The target is the RNA polymerase sigma-70 region 2 domain-containing protein from Mucilaginibacter.

Target sequence: MASILLSNDNLLKAIRAKSRVGAEALYDQYAKVLSLAIFRIVRDRELTDTLLEETFHQIWDDAVQYNEHETPLLAWMLGIAKNLALQQTTVIKTETTESVILEFKLA

Starting minibinder: QSKLEKFYEQMPEYRKKMEKMSPDEQVEFIIAKMGLSPSNAEKLLERVDPGGFENLLRIAFEILGLPFPQ

Modelled complex:
Amino acid sequence: MASILLSNDNLLKAIRAKSRVGAEALYDQYAKVLSLAIFRIVRDRELTDTLLEETFHQIWDDAVQYNEHETPLLAWMLGIAKNLALQQTTVIKTETTESVILEFKLA
Amino acid sequence: QSKLEKFYEQMPEYRKKMEKMSPDEQVEFIIAKMGLSPSNAEKLLERVDPGGFENLLRIAFEILGLPFPQ
Repeated sequence: MASILLSNDNLLKAIRAKSRVGAEALYDQYAKVLSLAIFRIVRDRELTDTLLEETFHQIWDDAVQYNEHETPLLAWMLGIAKNLALQQTTVIKTETTESVILEFKLA
Repeated sequence: QSKLEKFYEQMPEYRKKMEKMSPDEQVEFIIAKMGLSPSNAEKLLERVDPGGFENLLRIAFEILGLPFPQ
């Protein structure tokens, strides 16, 4: 399948217009970099794939509100990916990890 | 003046800011301030081990083929 490469301006326009080309270009251009950023935080391939999907949904939904004059496009997308990934590691996993560590130390 | 020359000029201030950031915040800061493409940001993320922002900066300049400022 041929890659779809759009400039930042054309990509943003296509995403805001909710076009299929915009969705395909977004994935083709950003999936790997966003996946790497998420995996560095959660260290779990299955969770990374789930969070990547959530990241694209949020980018898609929030694109009309993105201000290209305040933040570079890639940095904005990475912020979304990081926030979603950190939510998974700080709230849900803390009690489970603490319980396991405590039992190991007492054994 | 180019965007790159402005970045070199602000390097001492950026270094002070990055000293107070987490490793993930440092990577995002470098990507944003140096304007890395998605492809170049991938290269940075694949090569970076935890080791401090100076190593991150050195790798980022290497990826761009630019001289690293002293």

Every structure and binding outcome here is a computed prediction, and none has been measured at the bench.

The first round makes Leu64Ala in the binder's helix 4, and the predicted hold on the target is about unchanged. Neither side chain keeps in touch with the target, so the trimming removes nothing from the interface. The starting design remains the current lead.

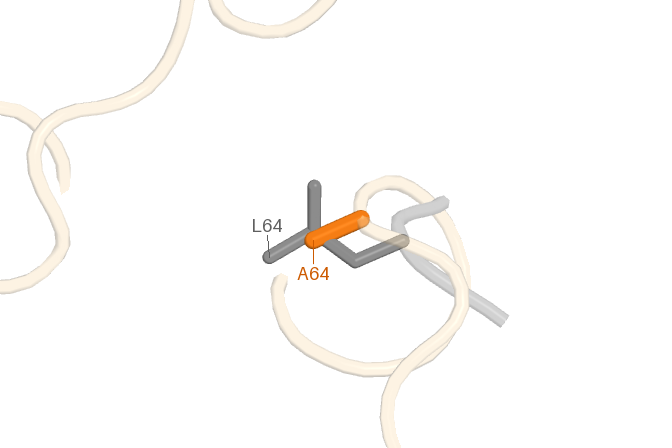
Leu64Ala, with the old side chain gray and the new one orange; target residues, blue elsewhere, are too distant to be drawn. In every panel, a dashed line is a polar contact in that particular model; a bond that most other predictions lack is treated as absent in the text.

Pro38Tyr + Ala41Val is modelled as a far worse binder than the current lead. In helix 3, Pro38 rests against target Tyr30, while Ala41 grazes target Val33 and Leu74. The variant cannot be placed reliably. Both substitutions add bulk and may crowd a close approach, though either could be responsible.

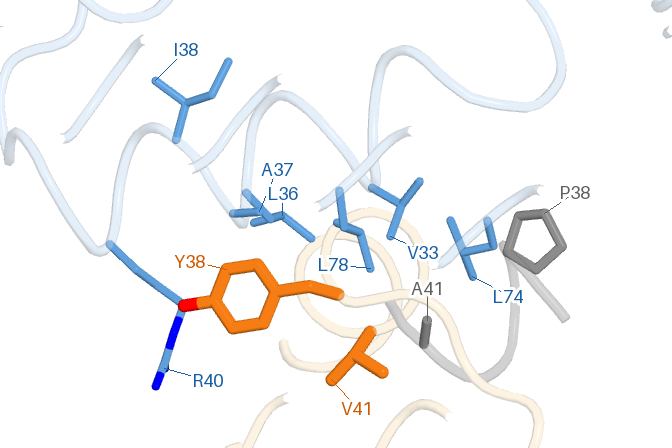
Pro38Tyr + Ala41Val overlaid on the earlier pose, near target Val33, Leu36, Leu74 and Leu78.

The computed affinity of Glu28Leu + Leu45Glu comes out far behind. Glu28, in helix 2, lies against target Leu78 and forms a salt bridge with Lys82. Leu45, in helix 3, meets target Leu36 and Arg40, with a backbone hydrogen bond to the arginine. No dependable complex emerges after the swap, perhaps because it removes a charge pair and pushes a carboxylate into a greasy contact.

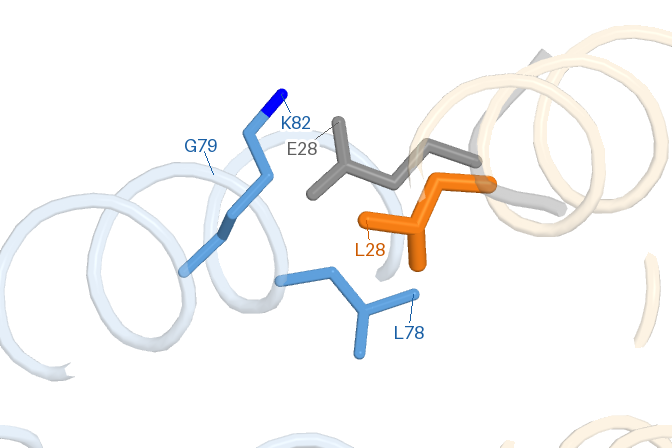
Glu28Leu overlaid on the earlier pose, beside target Leu78, Gly79 and Lys82.

With Glu28Asp + Glu46Gln, the predicted hold is essentially unchanged. The shorter Asp28 still pairs with target Lys82 but gives up Leu78. Gln46, in helix 3, stays against target Leu36 and loses the salt bridge to Lys32. Neither lost contact seems essential.

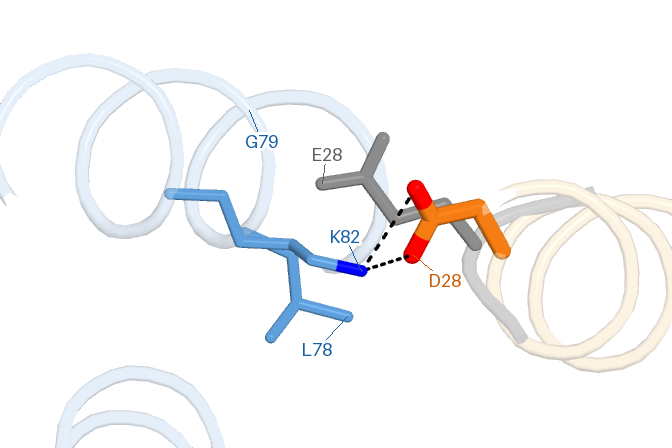
Glu28Asp with target Leu78, Gly79 and Lys82.

Leu45Gln + Val48Gln is predicted to be a far worse binder, with no trustworthy placement. The binder's loop residue Val48 has no persistent target contact at this stage, so suspicion falls on Leu45, where a polar amide should suit target Leu36 poorly. The round does not separate the two.

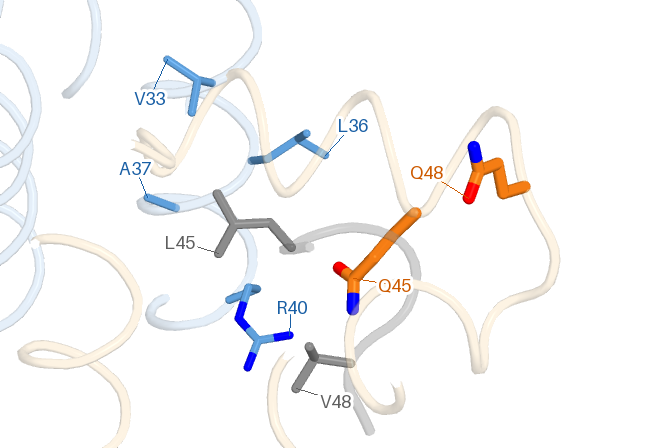
Leu45Gln + Val48Gln overlaid on the earlier pose, with target Val33, Leu36, Ala37 and Arg40.

For Glu28Gln, modelled affinity comes out about even with the current lead. The salt bridge disappears, and the glutamine only skims target Ala75, Leu78, Gly79 and Lys82, while binder Val48 settles against target Arg40. Position 28 apparently can do without a negative charge.

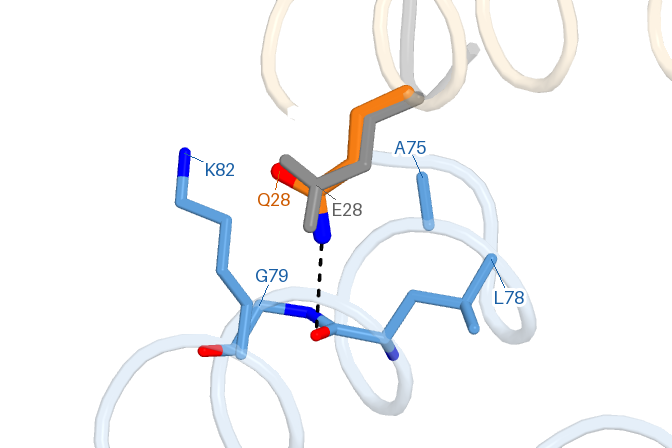
Glu28Gln with target Ala75, Leu78, Gly79 and Lys82.

In the Asp24Gly variant, the predicted hold is far weaker. Asp24, in helix 2, leans on target Ile41, and with glycine there the binder's position becomes uncertain. That contact alone hardly explains so large a loss; glycine's flexibility may also loosen the helix.

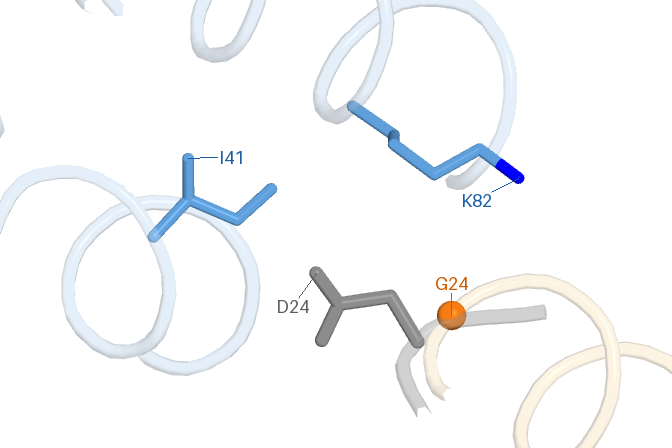
Asp24Gly with target Ile41 and Lys82.

Glu42Tyr is modelled as a better binder and becomes the current lead. This helix 3 position touches target Lys32, Val33 and Leu36 both before and after, but an aromatic ring probably covers their nonpolar surfaces better than a carboxylate does. Binder Val48 gains contact with target Arg40, and the improvement comes even though binder Glu46 lets go of target Lys32 and Leu36.

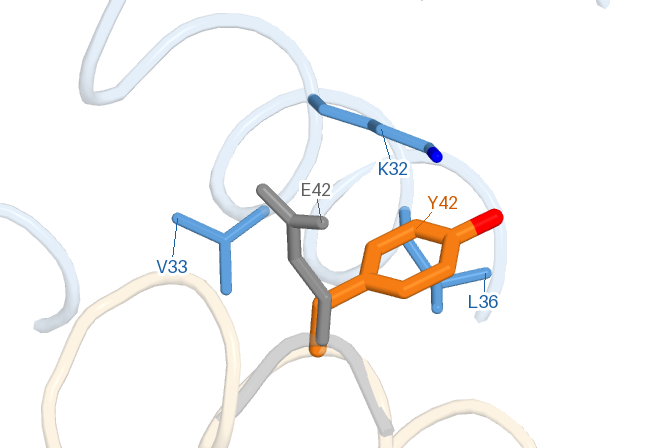
Glu42Tyr with target Lys32, Val33 and Leu36.

The computed affinity of Tyr14Asn + Ile63Ala falls far behind, and the complex is no longer well defined. These residues, in binder helices 1 and 4, have no lasting target contacts to explain the result. Shrinking two large side chains may undermine the binder's own fold.

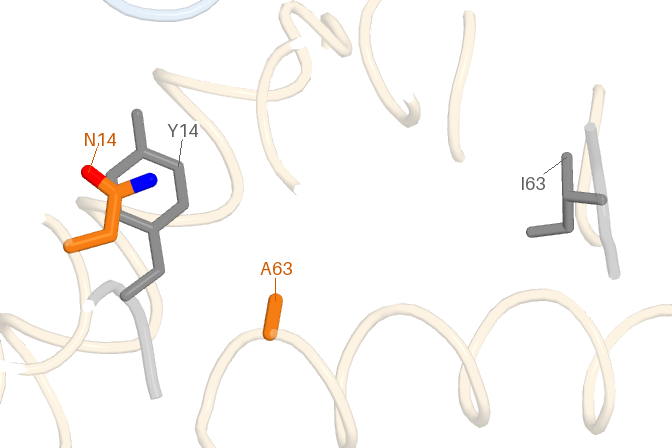
Tyr14Asn + Ile63Ala overlaid on the earlier pose, with no target residue close enough to draw.

With Val48Ile, the predicted hold is weaker. Isoleucine still meets target Arg40, but the backbone hydrogen bonds that binder Val48 and Leu45 make to that arginine are lost. The extra carbon may nudge the loop out of a favorable geometry.

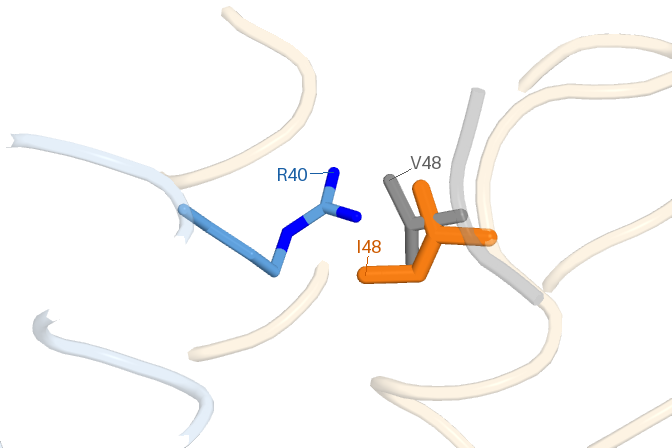
Val48Ile with target Arg40.

Asp24Glu + Ala32Ser + Leu45Ile is expected to be a far worse binder. In the current lead, Asp24 forms a salt bridge with target Arg40, Ala32 of helix 2 sits against target Pro72, and Leu45 fits against target Leu36, Ala37 and Arg40. The variant finds no reliable binding position. Small changes in reach, polarity or branching could each spoil the fit, and none is isolated here.

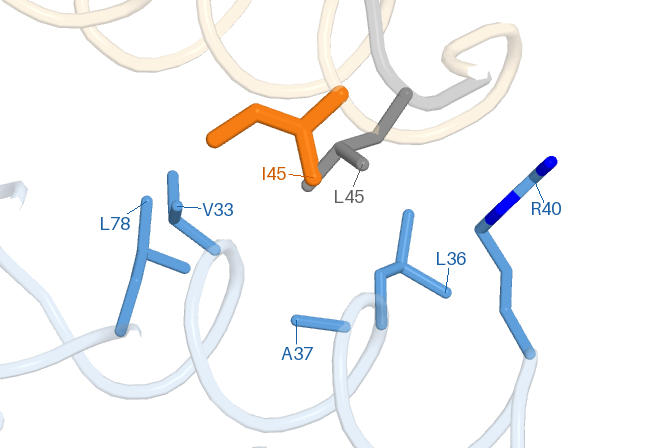
Leu45Ile with target Val33, Leu36, Ala37, Arg40 and Leu78.

The modelled affinity of Glu25Asp + Pro50Asp comes out ahead, and both substitutions are carried forward. Glu25, in helix 2, only brushes target Lys82, whereas Asp25 forms a salt bridge with it. Binder loop position 50 has no sustained target contact either way. The new charge pair is the likelier explanation, although Asp50 may help indirectly.

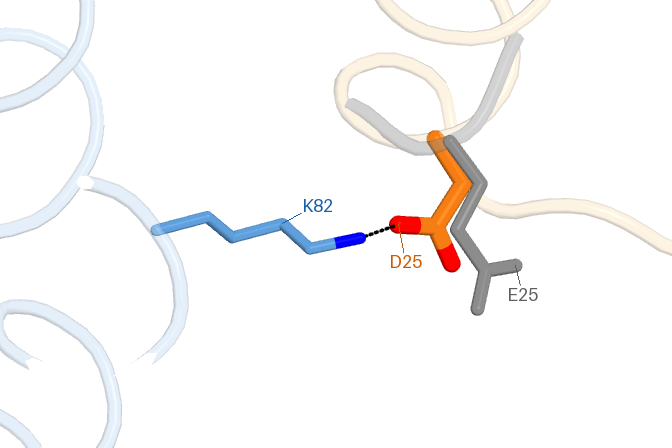
Glu25Asp with target Lys82.

In Lys16Ala + Glu28Gln, the predicted hold is much the same. Position 16, in helix 1, stays out of the interface. Binder residue 28 trades its salt bridge with target Lys82 and hydrogen bond to the Gly79 backbone for contact with Leu78 and a hydrogen bond to the Ala75 backbone, seemingly an even exchange.

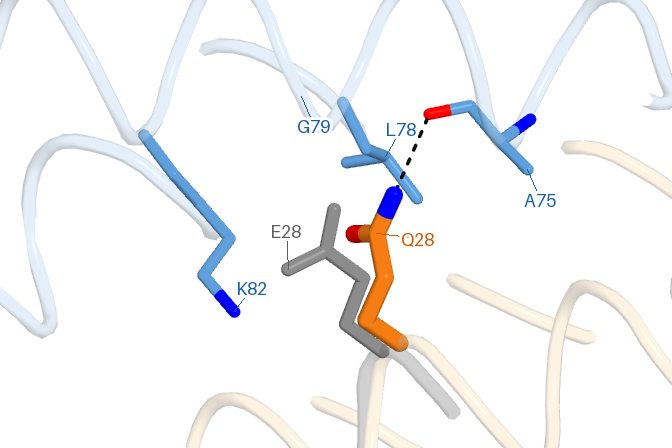
Glu28Gln beside target Ala75, Leu78, Gly79 and Lys82.

Lys3Ala + Gly35Glu is computed to be a better binder and takes over as the current lead. Position 3, in helix 1, has no regular target contact in either form. Glu35, however, reaches from a binder loop to target Pro72, which glycine leaves untouched. That added surface plausibly helps, though the substitutions arrive together.

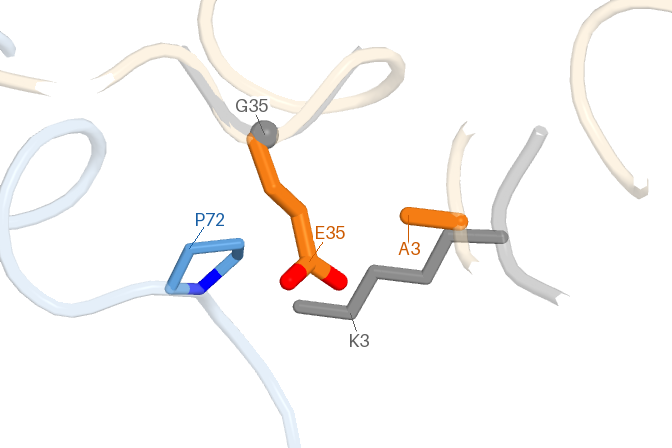
Lys3Ala + Gly35Glu with target Pro72.

The predicted affinity of Glu28Gln + Val48Ile + Leu57Met comes out behind. Gln28 exchanges the salt bridge to target Lys82 for a hydrogen bond to the Ala75 backbone, Ile48 keeps only a glancing contact with target Arg40, and position 57 in helix 4 stays off the interface. Val48Ile is the natural suspect, since it is also unfavorable alone.

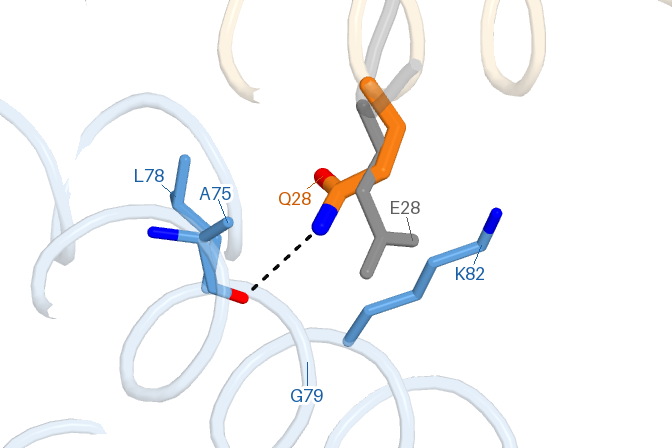
Glu28Gln near target Ala75, Leu78, Gly79 and Lys82.

Glu35Gly + Tyr42Glu restores two starting residues, and the modelled hold is weaker. Gly35 loses target Pro72, while Glu42 still touches target Lys32, Val33 and Leu36. Binder Glu46 regains its salt bridge to target Lys32, but that apparently cannot make up for the missing ring and loop contact.

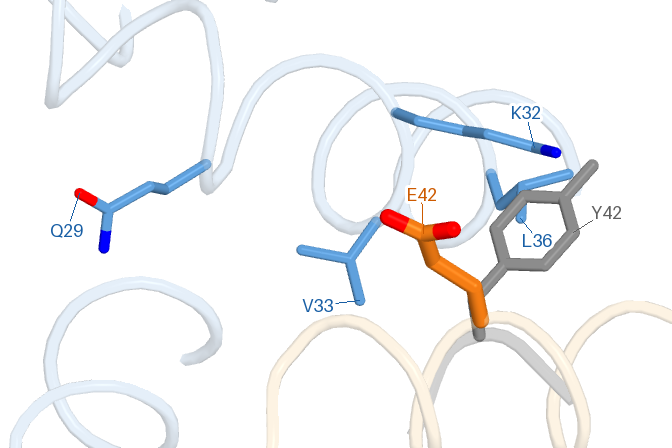
Tyr42Glu with target Gln29, Lys32, Val33 and Leu36.

Val27Ala + Glu28His + Tyr42Phe is predicted to be a better binder and becomes the current lead. His28 lies against target Leu78 and Lys82 in place of the salt bridge. Phe42 keeps target Lys32, Val33 and Leu36, suggesting the tyrosine hydroxyl is dispensable. Position 27, in helix 2, makes no stable target contact before or after. Better ring packing is a reasonable reading, but no single substitution can take the credit.

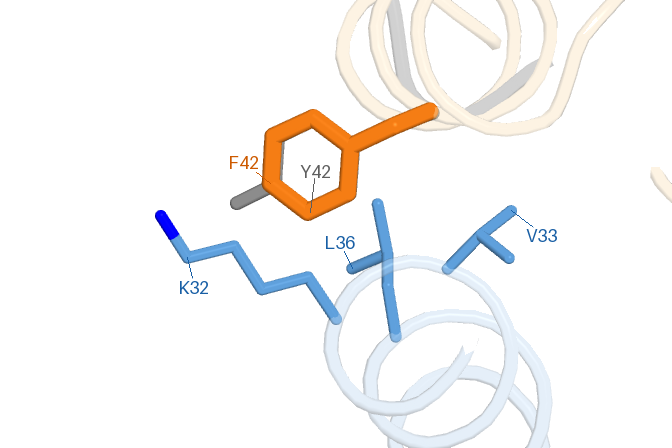
Tyr42Phe with target Lys32, Val33 and Leu36.

The computed affinity of Tyr14Asn + His28Phe + Leu66Ala comes out far behind. The binder shifts, and Phe28 meets target Val33, Leu36, Ala37 and Leu78, leaving Lys82. Binder positions 14 and 66, the latter in a loop, remain outside the interface. Phenylalanine may favor a different docking, or the other substitutions may disturb the fold.

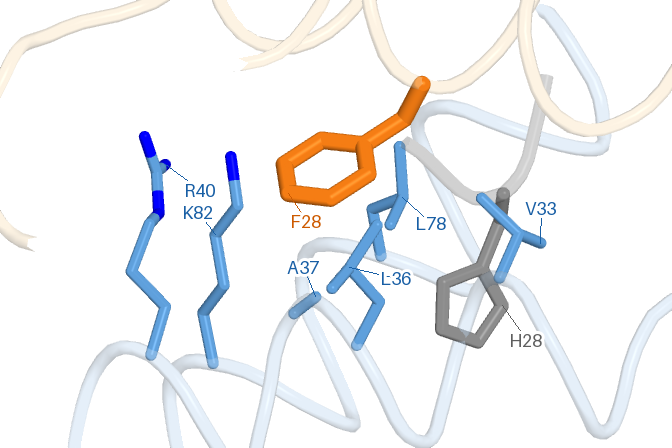
His28Phe, with the earlier binder overlaid on the new pose, among target Val33, Leu36, Ala37, Arg40, Leu78 and Lys82.

The best design overall is therefore the Val27Ala + Glu28His + Tyr42Phe variant, predicted to bind far better than the starting design, through a confidently modelled interface. Relative to the start, it carries Lys3Ala + Glu25Asp + Val27Ala + Glu28His + Gly35Glu + Glu42Phe + Pro50Asp.

Final sequence: QSALEKFYEQMPEYRKKMEKMSPDDQAHFIIAKMELSPSNAFKLLERVDDGGFENLLRIAFEILGLPFPQ

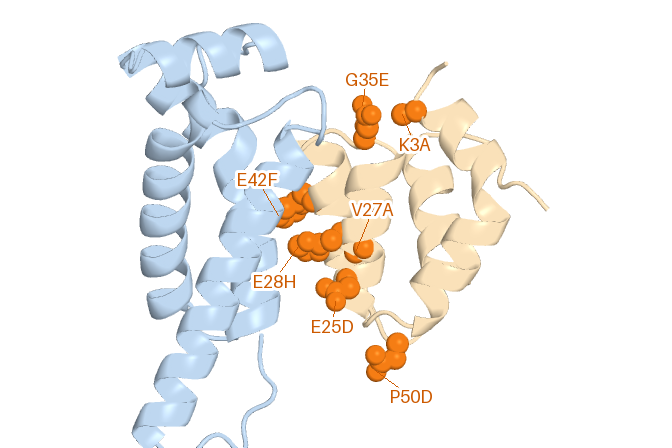
The final complex, target pale blue and binder pale orange, with side chains that differ from the start as orange spheres.

For this target, the predictions favor a nonpolar center with acidic residues alongside. The center uses an aromatic ring at binder position 42 over target Lys32, Val33 and Leu36, and a leucine at 45 against target Leu36, Ala37 and Arg40. Binder Pro38 covers target Tyr30, and binder Ile31, never varied, covers target Leu74 and Leu78. Around these, the best model has aspartates at 24 and 25 paired with target Arg40 and Lys82 respectively, a glutamate at 35 reaching target Pro72, and a valine at 48 beside target Arg40. Binder position 28 accepts several polar side chains, with histidine in the best combination, and the salt bridge from binder Glu46 appears expendable.

The predictions disfavor glycine at binder position 24 and isoleucine at 48, each tested alone. On the less direct evidence of combined substitutions, they also argue against replacing Leu45, adding bulk at 38 and 41, putting leucine or phenylalanine at 28, or shrinking residues such as Tyr14 and Ile63 that may support the binder's fold.